The target is a stress responsive A/B barrel domain protein from Christensenella: MVRHIILWNIREEIAGVERVRVKEAMKRELEGLRGKIDGLLELEVVTRPLPSCNADVMLKSVFTDAQALADYIVHPEHKRVGQEFVRPVVCNRMCMDYEE

The starting binder was an antibody Fv: VH: EVKLHQSGAELVNPGASVKISCKAPGYSPVLNYIEWVKQRPGHGLEWIGEINLNTGETNYNEKFKDKATFTADTSSNTAYMQLSSLTSDDSAVYYCAKNGPLYWGQGTTVTVSS VL: DIELTQSPSSMYASLGERVTITCKASQDINKYVNWFQQKPGKSPKTLIYHADKLMDGVPSRFSGSGSGQDYSLIISSLEFEDMGIYYCLQNNSLPLTFGGGTKLELK

The site comprised a loop from E12 to G16, the following helix bearing V17, E18, R19, R21 and V22, and a neighbouring patch around E84, F85 and V89. The light chain lay mainly over the loop and the start of the helix, while the heavy chain reached across the helix to the patch.

Binder residues carry the prefix H: or L: for the heavy or light chain, target residues have none, and each chain is numbered sequentially. All structures were computed, and every verdict on binding is a prediction from those models rather than a measurement. Each variant was made from the best design so far, called the parent.

## Variant 1

H:P29R/H:L31I/L:N92G altered CDR-H1 and CDR-L3. H:P29 had rested on E84 and F85, H:L31 had touched I14, E18, V22 and V89, and L:N92 had shared a backbone hydrogen bond with V17. Were the binder to take on these changes, the predicted result would be about the same binding, so the parent stayed. H:R29 added a salt bridge to E84, but H:I31 no longer reached E18 or V22, and L:G92 lost the hydrogen bond. Gains and losses may have cancelled.

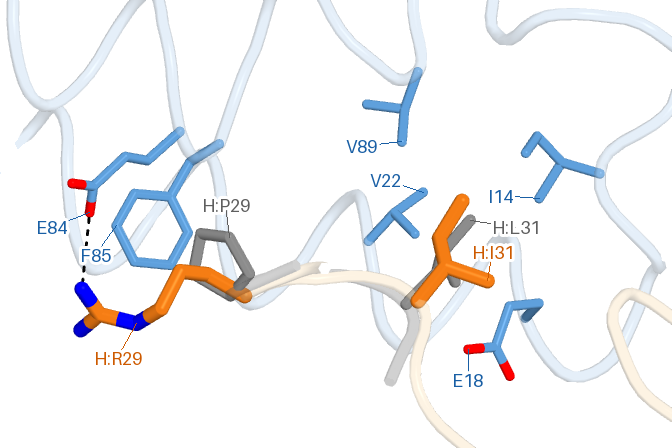
H:L31I and H:P29R beside I14, E18, V22, E84, F85 and V89, with old side chains gray, new ones orange and target residues blue. Here and below, any dashes link polar atoms that lie close in one sampled model; the text counts only contacts that most of the models share.

## Variant 2

L:L96Y enlarged a CDR-L3 leucine that had no consistent contact with the target. Predicted affinity was essentially unaltered, and the change was not kept. The tyrosine reached V17 and the H:G100 backbone bonded to E18, but the loss of the hydrogen bond from L:N92 to V17 perhaps offset both.

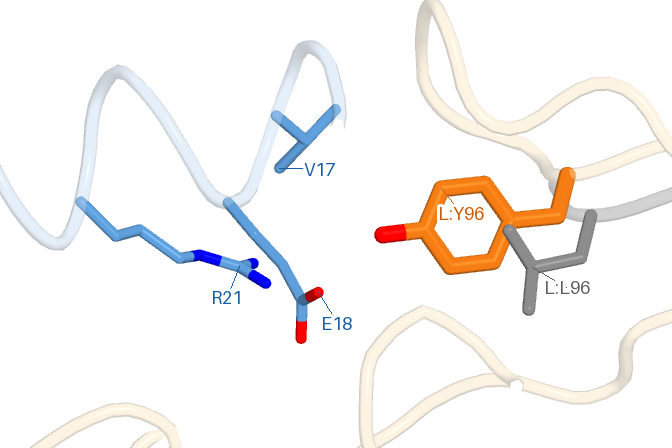
L:L96Y with V17, E18 and R21.

## Variant 3

H:E50D shortened a CDR-H2 acid that formed a salt bridge with R21 while lying near the like charge of E18. By prediction, it probably made no difference to binding, and the parent stayed. Aspartate kept the bridge and stood clear of E18, and H:E35 also paired with R21. Against this, L:Y49 left E12 and L:N92 lost its bond to V17, which may have absorbed any benefit.

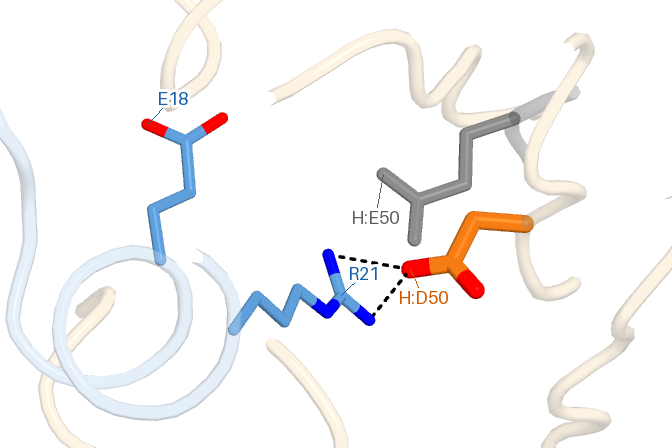
H:E50D with E18 and R21.

## Variant 4

H:E50G/H:L102Y/L:S93A removed that acid, enlarged a CDR-H3 leucine lying against E13, and trimmed a serine that grazed V17. Relative to the parent, the set greatly weakened the modelled association. H:G50 made no lasting contact, although H:E35 and H:N59 engaged R21, and H:Y102 exchanged packing on E13 for a hydrogen bond to E18. Packing on E12, A15 and E18 was also lost elsewhere. Removing the H:E50 salt bridge is a plausible cause, but no change was tested separately.

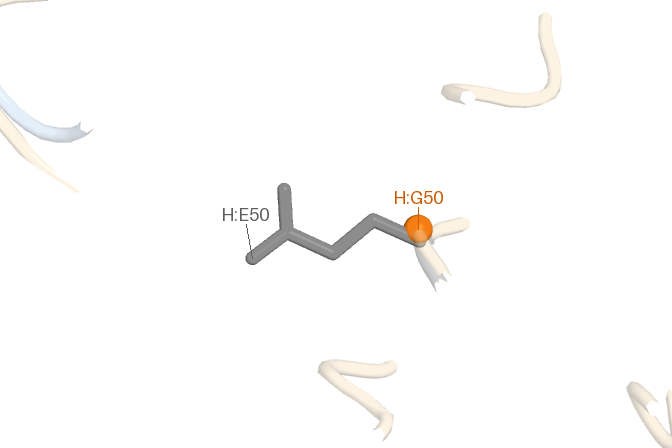
H:E50G, with the old binder laid onto the new pose and no target residue close enough to draw.

## Variant 5

L:Y32W replaced a CDR-L1 tyrosine that covered A15, G16 and R19 and hydrogen-bonded to R19. This form of the binder was predicted to grip the target less tightly. Tryptophan kept the packing and extended it to I14, but lacked the hydrogen bond. Alanine and glycine leave the target backbone exposed, and the bulkier indole may have fitted that surface less well despite touching more of it.

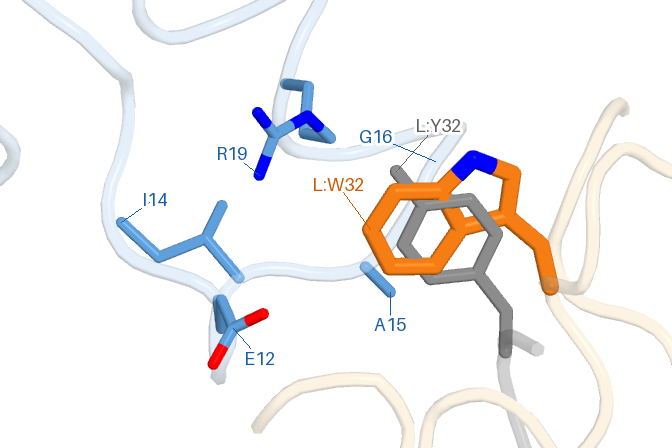
L:Y32W with E12, I14, A15, G16 and R19.

## Variant 6

L:Y49E changed a framework tyrosine that lay across E12 and E13. Were the binder to adopt it, the expected result would be a large loss of binding. The glutamate only brushed E13. It probably suffered twice, giving up the ring's packing and bringing a negative charge to an acidic stretch of loop.

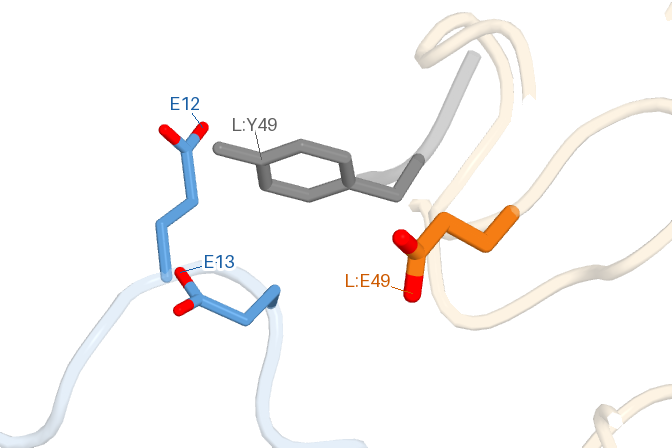
L:Y49E with E12 and E13.

## Variant 7

H:P29A/H:V30I/H:G100E changed the proline on E84 and F85, a valine against V22, F85 and V89, and a CDR-H3 glycine that skimmed A15. Predicted affinity was compromised. H:A29 let go of E84, while H:I30 added A25. H:E100 lay against A15 and E18 and formed a salt bridge with R21, but its charge sat close to that of E18. Repulsion there, or loss of glycine's flexibility, may have outweighed the gains, though the changes cannot be separated.

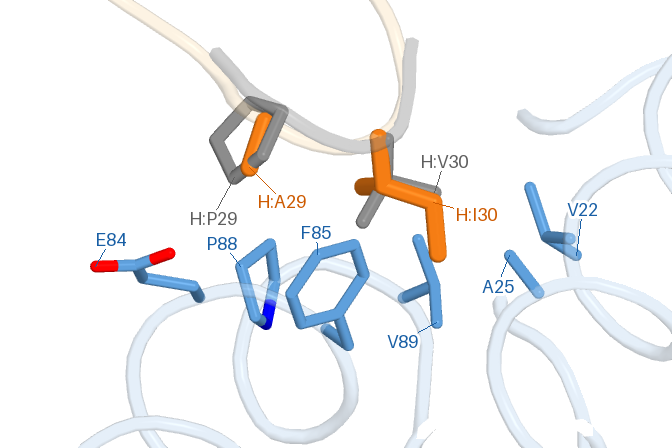
H:V30I and H:P29A with V22, A25, E84, F85, P88 and V89.

## Variant 8

H:L31R put a charge in place of the leucine touching I14, E18, V22 and V89. In the model it probably made no difference to binding, and it was not kept. Arginine formed a salt bridge with E18 and retained the packing except on V22, while L:Y49 slipped off E12. Its long aliphatic stem seemed to stand in for leucine, with the new ion pair bringing no net benefit.

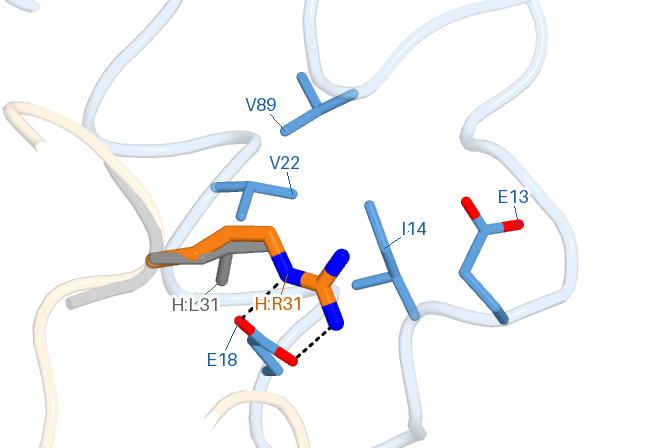
H:L31R with E13, I14, E18, V22 and V89.

## Variant 9

H:L31Y/L:N91Y/L:N92F placed aromatic rings at that leucine and at two CDR-L3 asparagines. L:N91 had touched A15 and made backbone hydrogen bonds with G16 and V17, and L:N92 had bonded likewise to V17. Relative to the parent, the predicted association was far weaker. The binder could not be placed reliably, so no new contacts could be read. The rings may have crowded a close backbone approach, but none can be blamed individually.

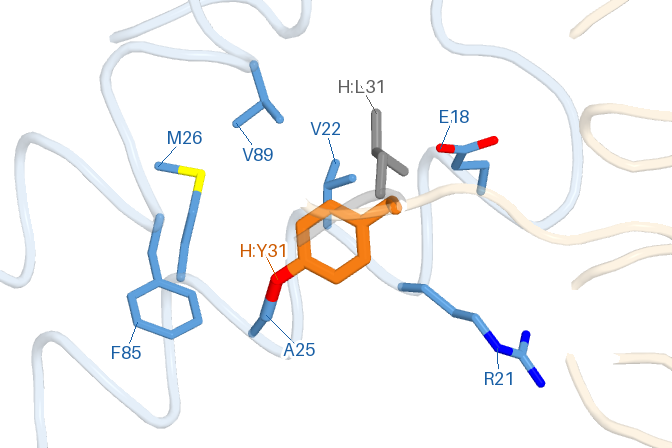
H:L31Y with E18, R21, V22, A25, M26, F85 and V89.

## Variant 10

H:Y33L/H:L102I/L:K53D changed the tyrosine against R21, the leucine against E13, and a CDR-L2 lysine salt-bridged to E12. This form was expected to grip the target much less tightly. Again the model gave no dependable arrangement. Reversing the charge beside E12 is a reasonable suspect, although disturbed packing at the other positions could also have contributed.

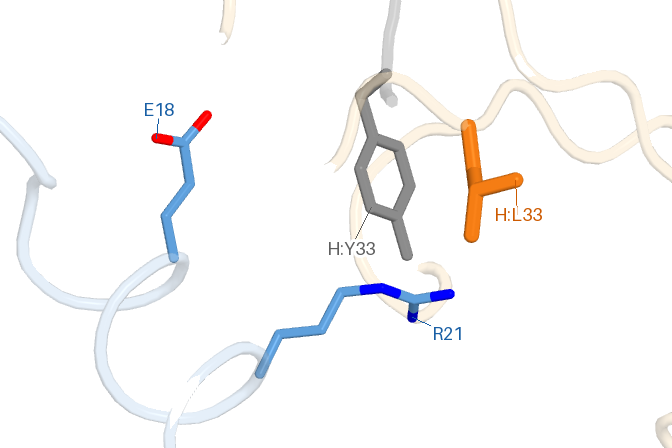
H:Y33L with E18 and R21.

## Variant 11

H:E50R/H:N59I/L:N91Q reversed the acid paired with R21, replaced an asparagine at the fringe of R21, and lengthened the asparagine beside A15, G16 and V17. Were the binder to take on all three, the computed result would be a large loss of binding. H:R50 paired with E18 but faced the like charge of R21, and H:I59 remained peripheral. L:Q91 kept the old contacts, H:Y33 gained a hydrogen bond to R21, and L:N92 lost its bond to V17. Either the charge reversal or the longer side chain at L:91 could have been responsible.

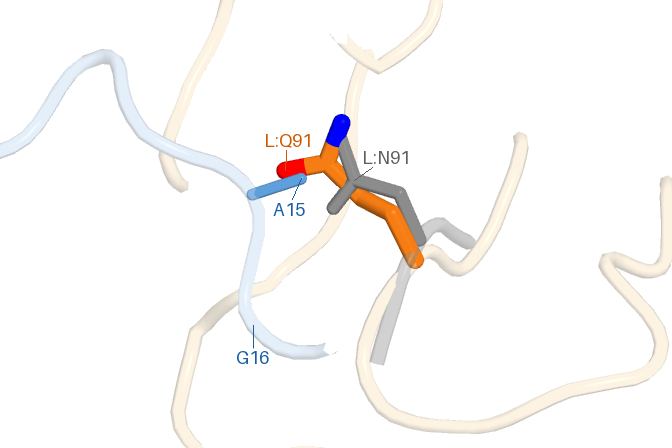
L:N91Q with A15 and G16.

## Variant 12

H:E57N neutralised a CDR-H2 glutamate that had no regular contact with the target. Predicted affinity improved, and this variant became the parent. The asparagine also stayed out of contact, so the contacts do not explain the gain. Carrying less negative charge toward a glutamate-rich site may have helped at a distance.

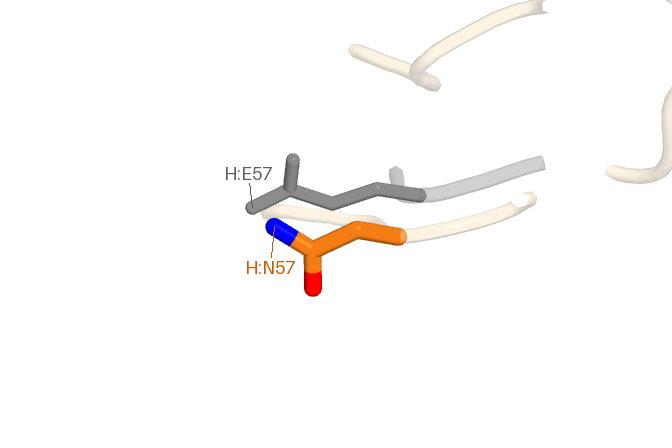
H:E57N, with no target residue close enough to draw.

## Variant 13

H:N32P/L:N92G/L:L96Y combined a proline in CDR-H1 with two changes seen earlier. In this parent, neither H:N32 nor L:L96 consistently met the target, and L:N92 only grazed G16 and V17. The set probably improved binding, according to the prediction, and was carried forward with H:E57N.

L:Y96 settled against V17, while H:P32 stayed out of contact and L:G92 remained marginal. L:H50 replaced L:N91 against A15, and L:Y32 lost both its packing and its hydrogen bond with R19, suggesting that this bond was dispensable. Since L:L96Y alone had been neutral in the starting design, the proline or glycine may have helped by reshaping a loop, but the credit belongs to the combination.

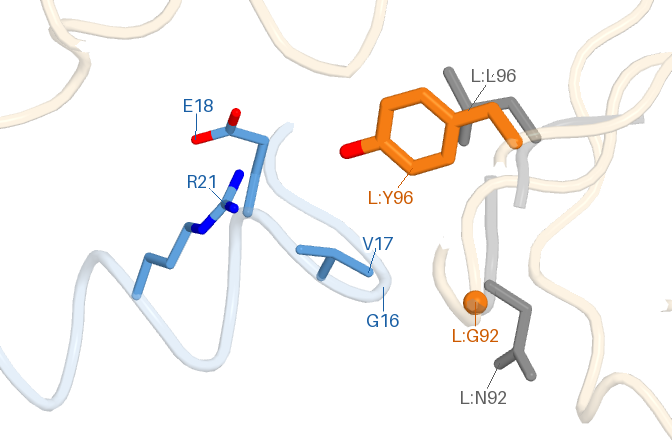
L:N92G and L:L96Y with G16, V17, E18 and R21.

## Variant 14

L:Y32R replaced the tyrosine that now covered just A15 and G16. Relative to the parent, it sharply weakened the predicted association. Arginine touched G16 and brought its positive charge near R19, and neither it nor L:H50 held A15. Repulsion and lost packing probably both mattered. Together with the tryptophan result, this pointed to a surface suited to tyrosine's size and shape.

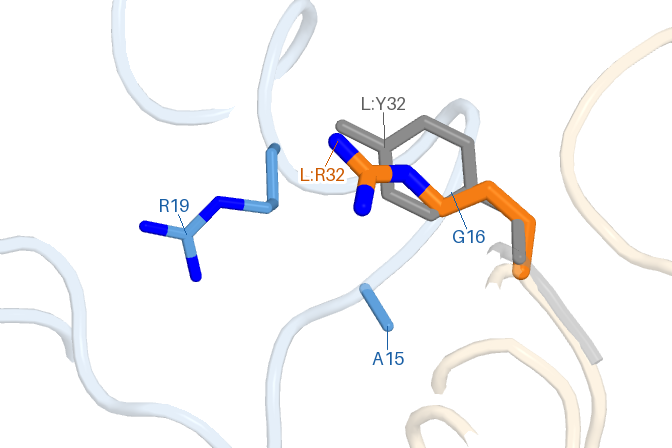
L:Y32R with A15, G16 and R19.

## Variant 15

L:Y49I made the framework residue across E12 and E13 aliphatic. This form was predicted to grip the target about as tightly, and tyrosine was retained. Isoleucine kept E13 but did not reach E12. Compared with glutamate at the same position, it suggested that uncharged bulk against E13 mattered more than the aromatic ring.

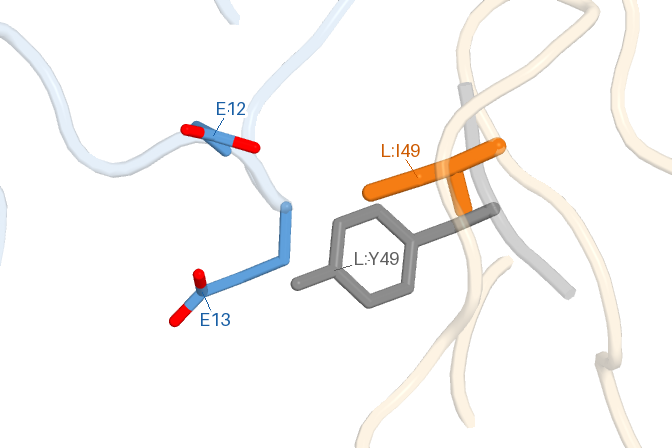
L:Y49I with E12 and E13.

## Variant 16

H:L31M exchanged the leucine, now against I14, V22 and V89, for an unbranched nonpolar residue. Were the binder to adopt it, no appreciable change in binding would be expected, so the parent stayed. Methionine touched the same residues, consistent with a patch that accepts aliphatic side chains of several shapes.

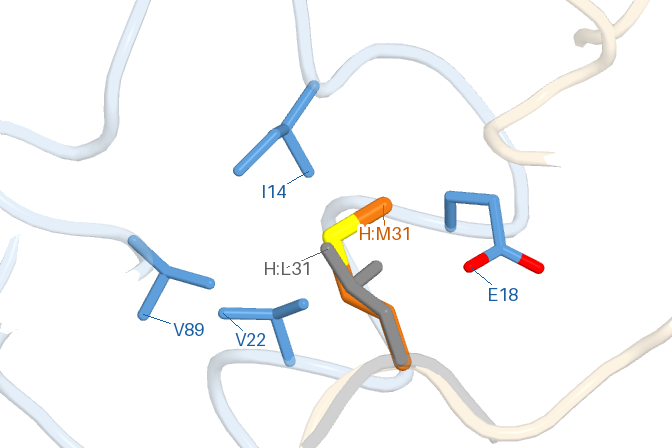
H:L31M with I14, E18, V22 and V89.

## Variant 17

H:N99L replaced a CDR-H3 asparagine that scarcely reached E18. Computed affinity improved, and the change joined the parent. Leucine lay against E18. Glutamate has nonpolar methylene groups beneath its charged tip, and leucine may have covered these without adding another charge near H:E35 and H:E50.

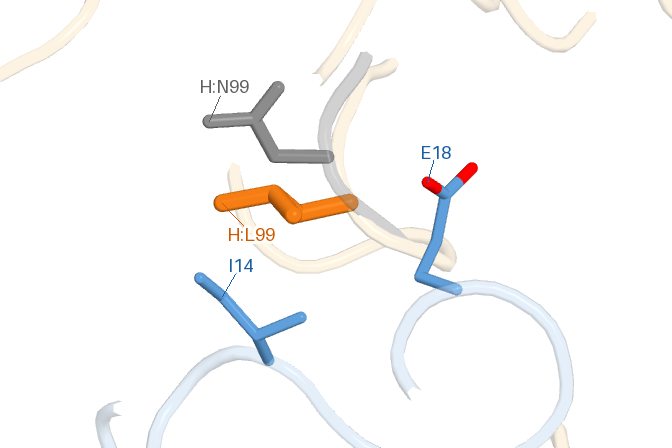
H:N99L with I14 and E18.

## Variant 18

L:N91T changed the asparagine whose backbone still bonded to that of V17. By prediction, it probably impaired binding severely, and it was not kept. Threonine made the same hydrogen bond, so the contacts leave the loss unexplained. Asparagine may have supported the shape of CDR-L3, an idea consistent with the poor predictions for the sets containing tyrosine or glutamine here.

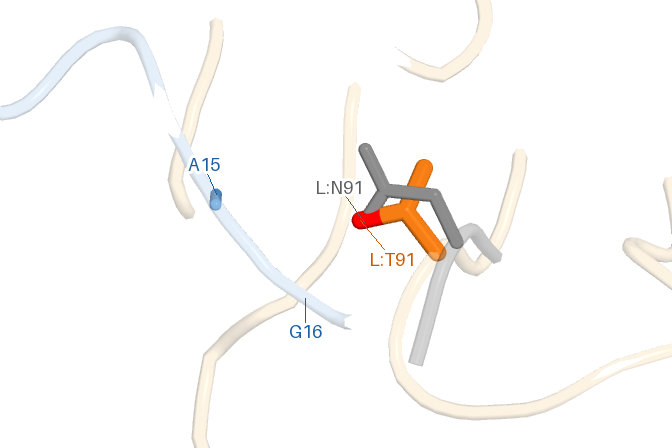
L:N91T with A15 and G16.

## The final design

The best design was variant 17: VH: EVKLHQSGAELVNPGASVKISCKAPGYSPVLPYIEWVKQRPGHGLEWIGEINLNTGNTNYNEKFKDKATFTADTSSNTAYMQLSSLTSDDSAVYYCAKLGPLYWGQGTTVTVSS VL: DIELTQSPSSMYASLGERVTITCKASQDINKYVNWFQQKPGKSPKTLIYHADKLMDGVPSRFSGSGSGQDYSLIISSLEFEDMGIYYCLQNGSLPYTFGGGTKLELK

It carried H:N32P/H:E57N/H:N99L/L:N92G/L:L96Y and was predicted to bind far better than the starting Fv, with a confidently modelled interface.

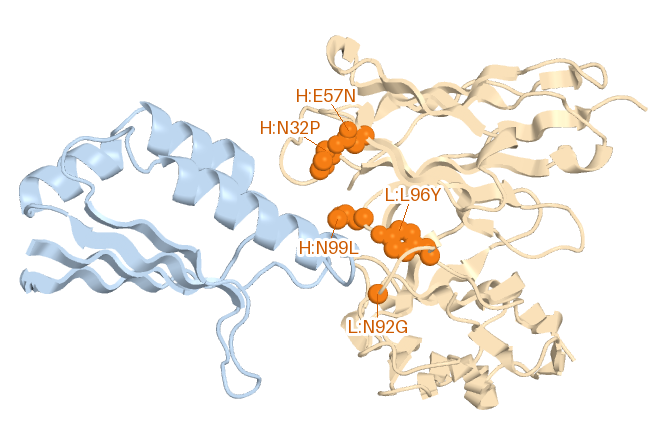
The whole final complex, with the target pale blue, the binder pale orange and side chains that differ from the start as orange spheres.

## What this target wants

Along the target loop, the predictions favor tyrosine at L:32 over A15 and G16, and asparagine at L:91, whose backbone bonds to V17. Beside E12 and E13 they favor uncharged bulk at L:49, either tyrosine or isoleucine. L:H50, L:K53 and H:L102 complete this surface, though none was changed alone.

On the helix, they favor leucine at H:99 against E18, and support keeping glutamate or aspartate at H:50 for R21, with H:Y33 alongside. The patch of I14, V22, F85 and V89 is served by nonpolar residues at H:29 to H:31, with H:31 also accepting methionine or arginine. Asparagine is preferred to glutamate at H:57, and L:Y96 against V17 is favored in company with H:P32 and L:G92.

The predictions argue against an acid at L:49, arginine or tryptophan at L:32, and replacing L:N91. Less directly, they discourage removing or reversing the charge at H:50, or introducing an acid at H:100 or L:53. New salt bridges never accompanied a predicted gain, and because E18 and R21 lie close together, a charge that attracts one risks repelling the other.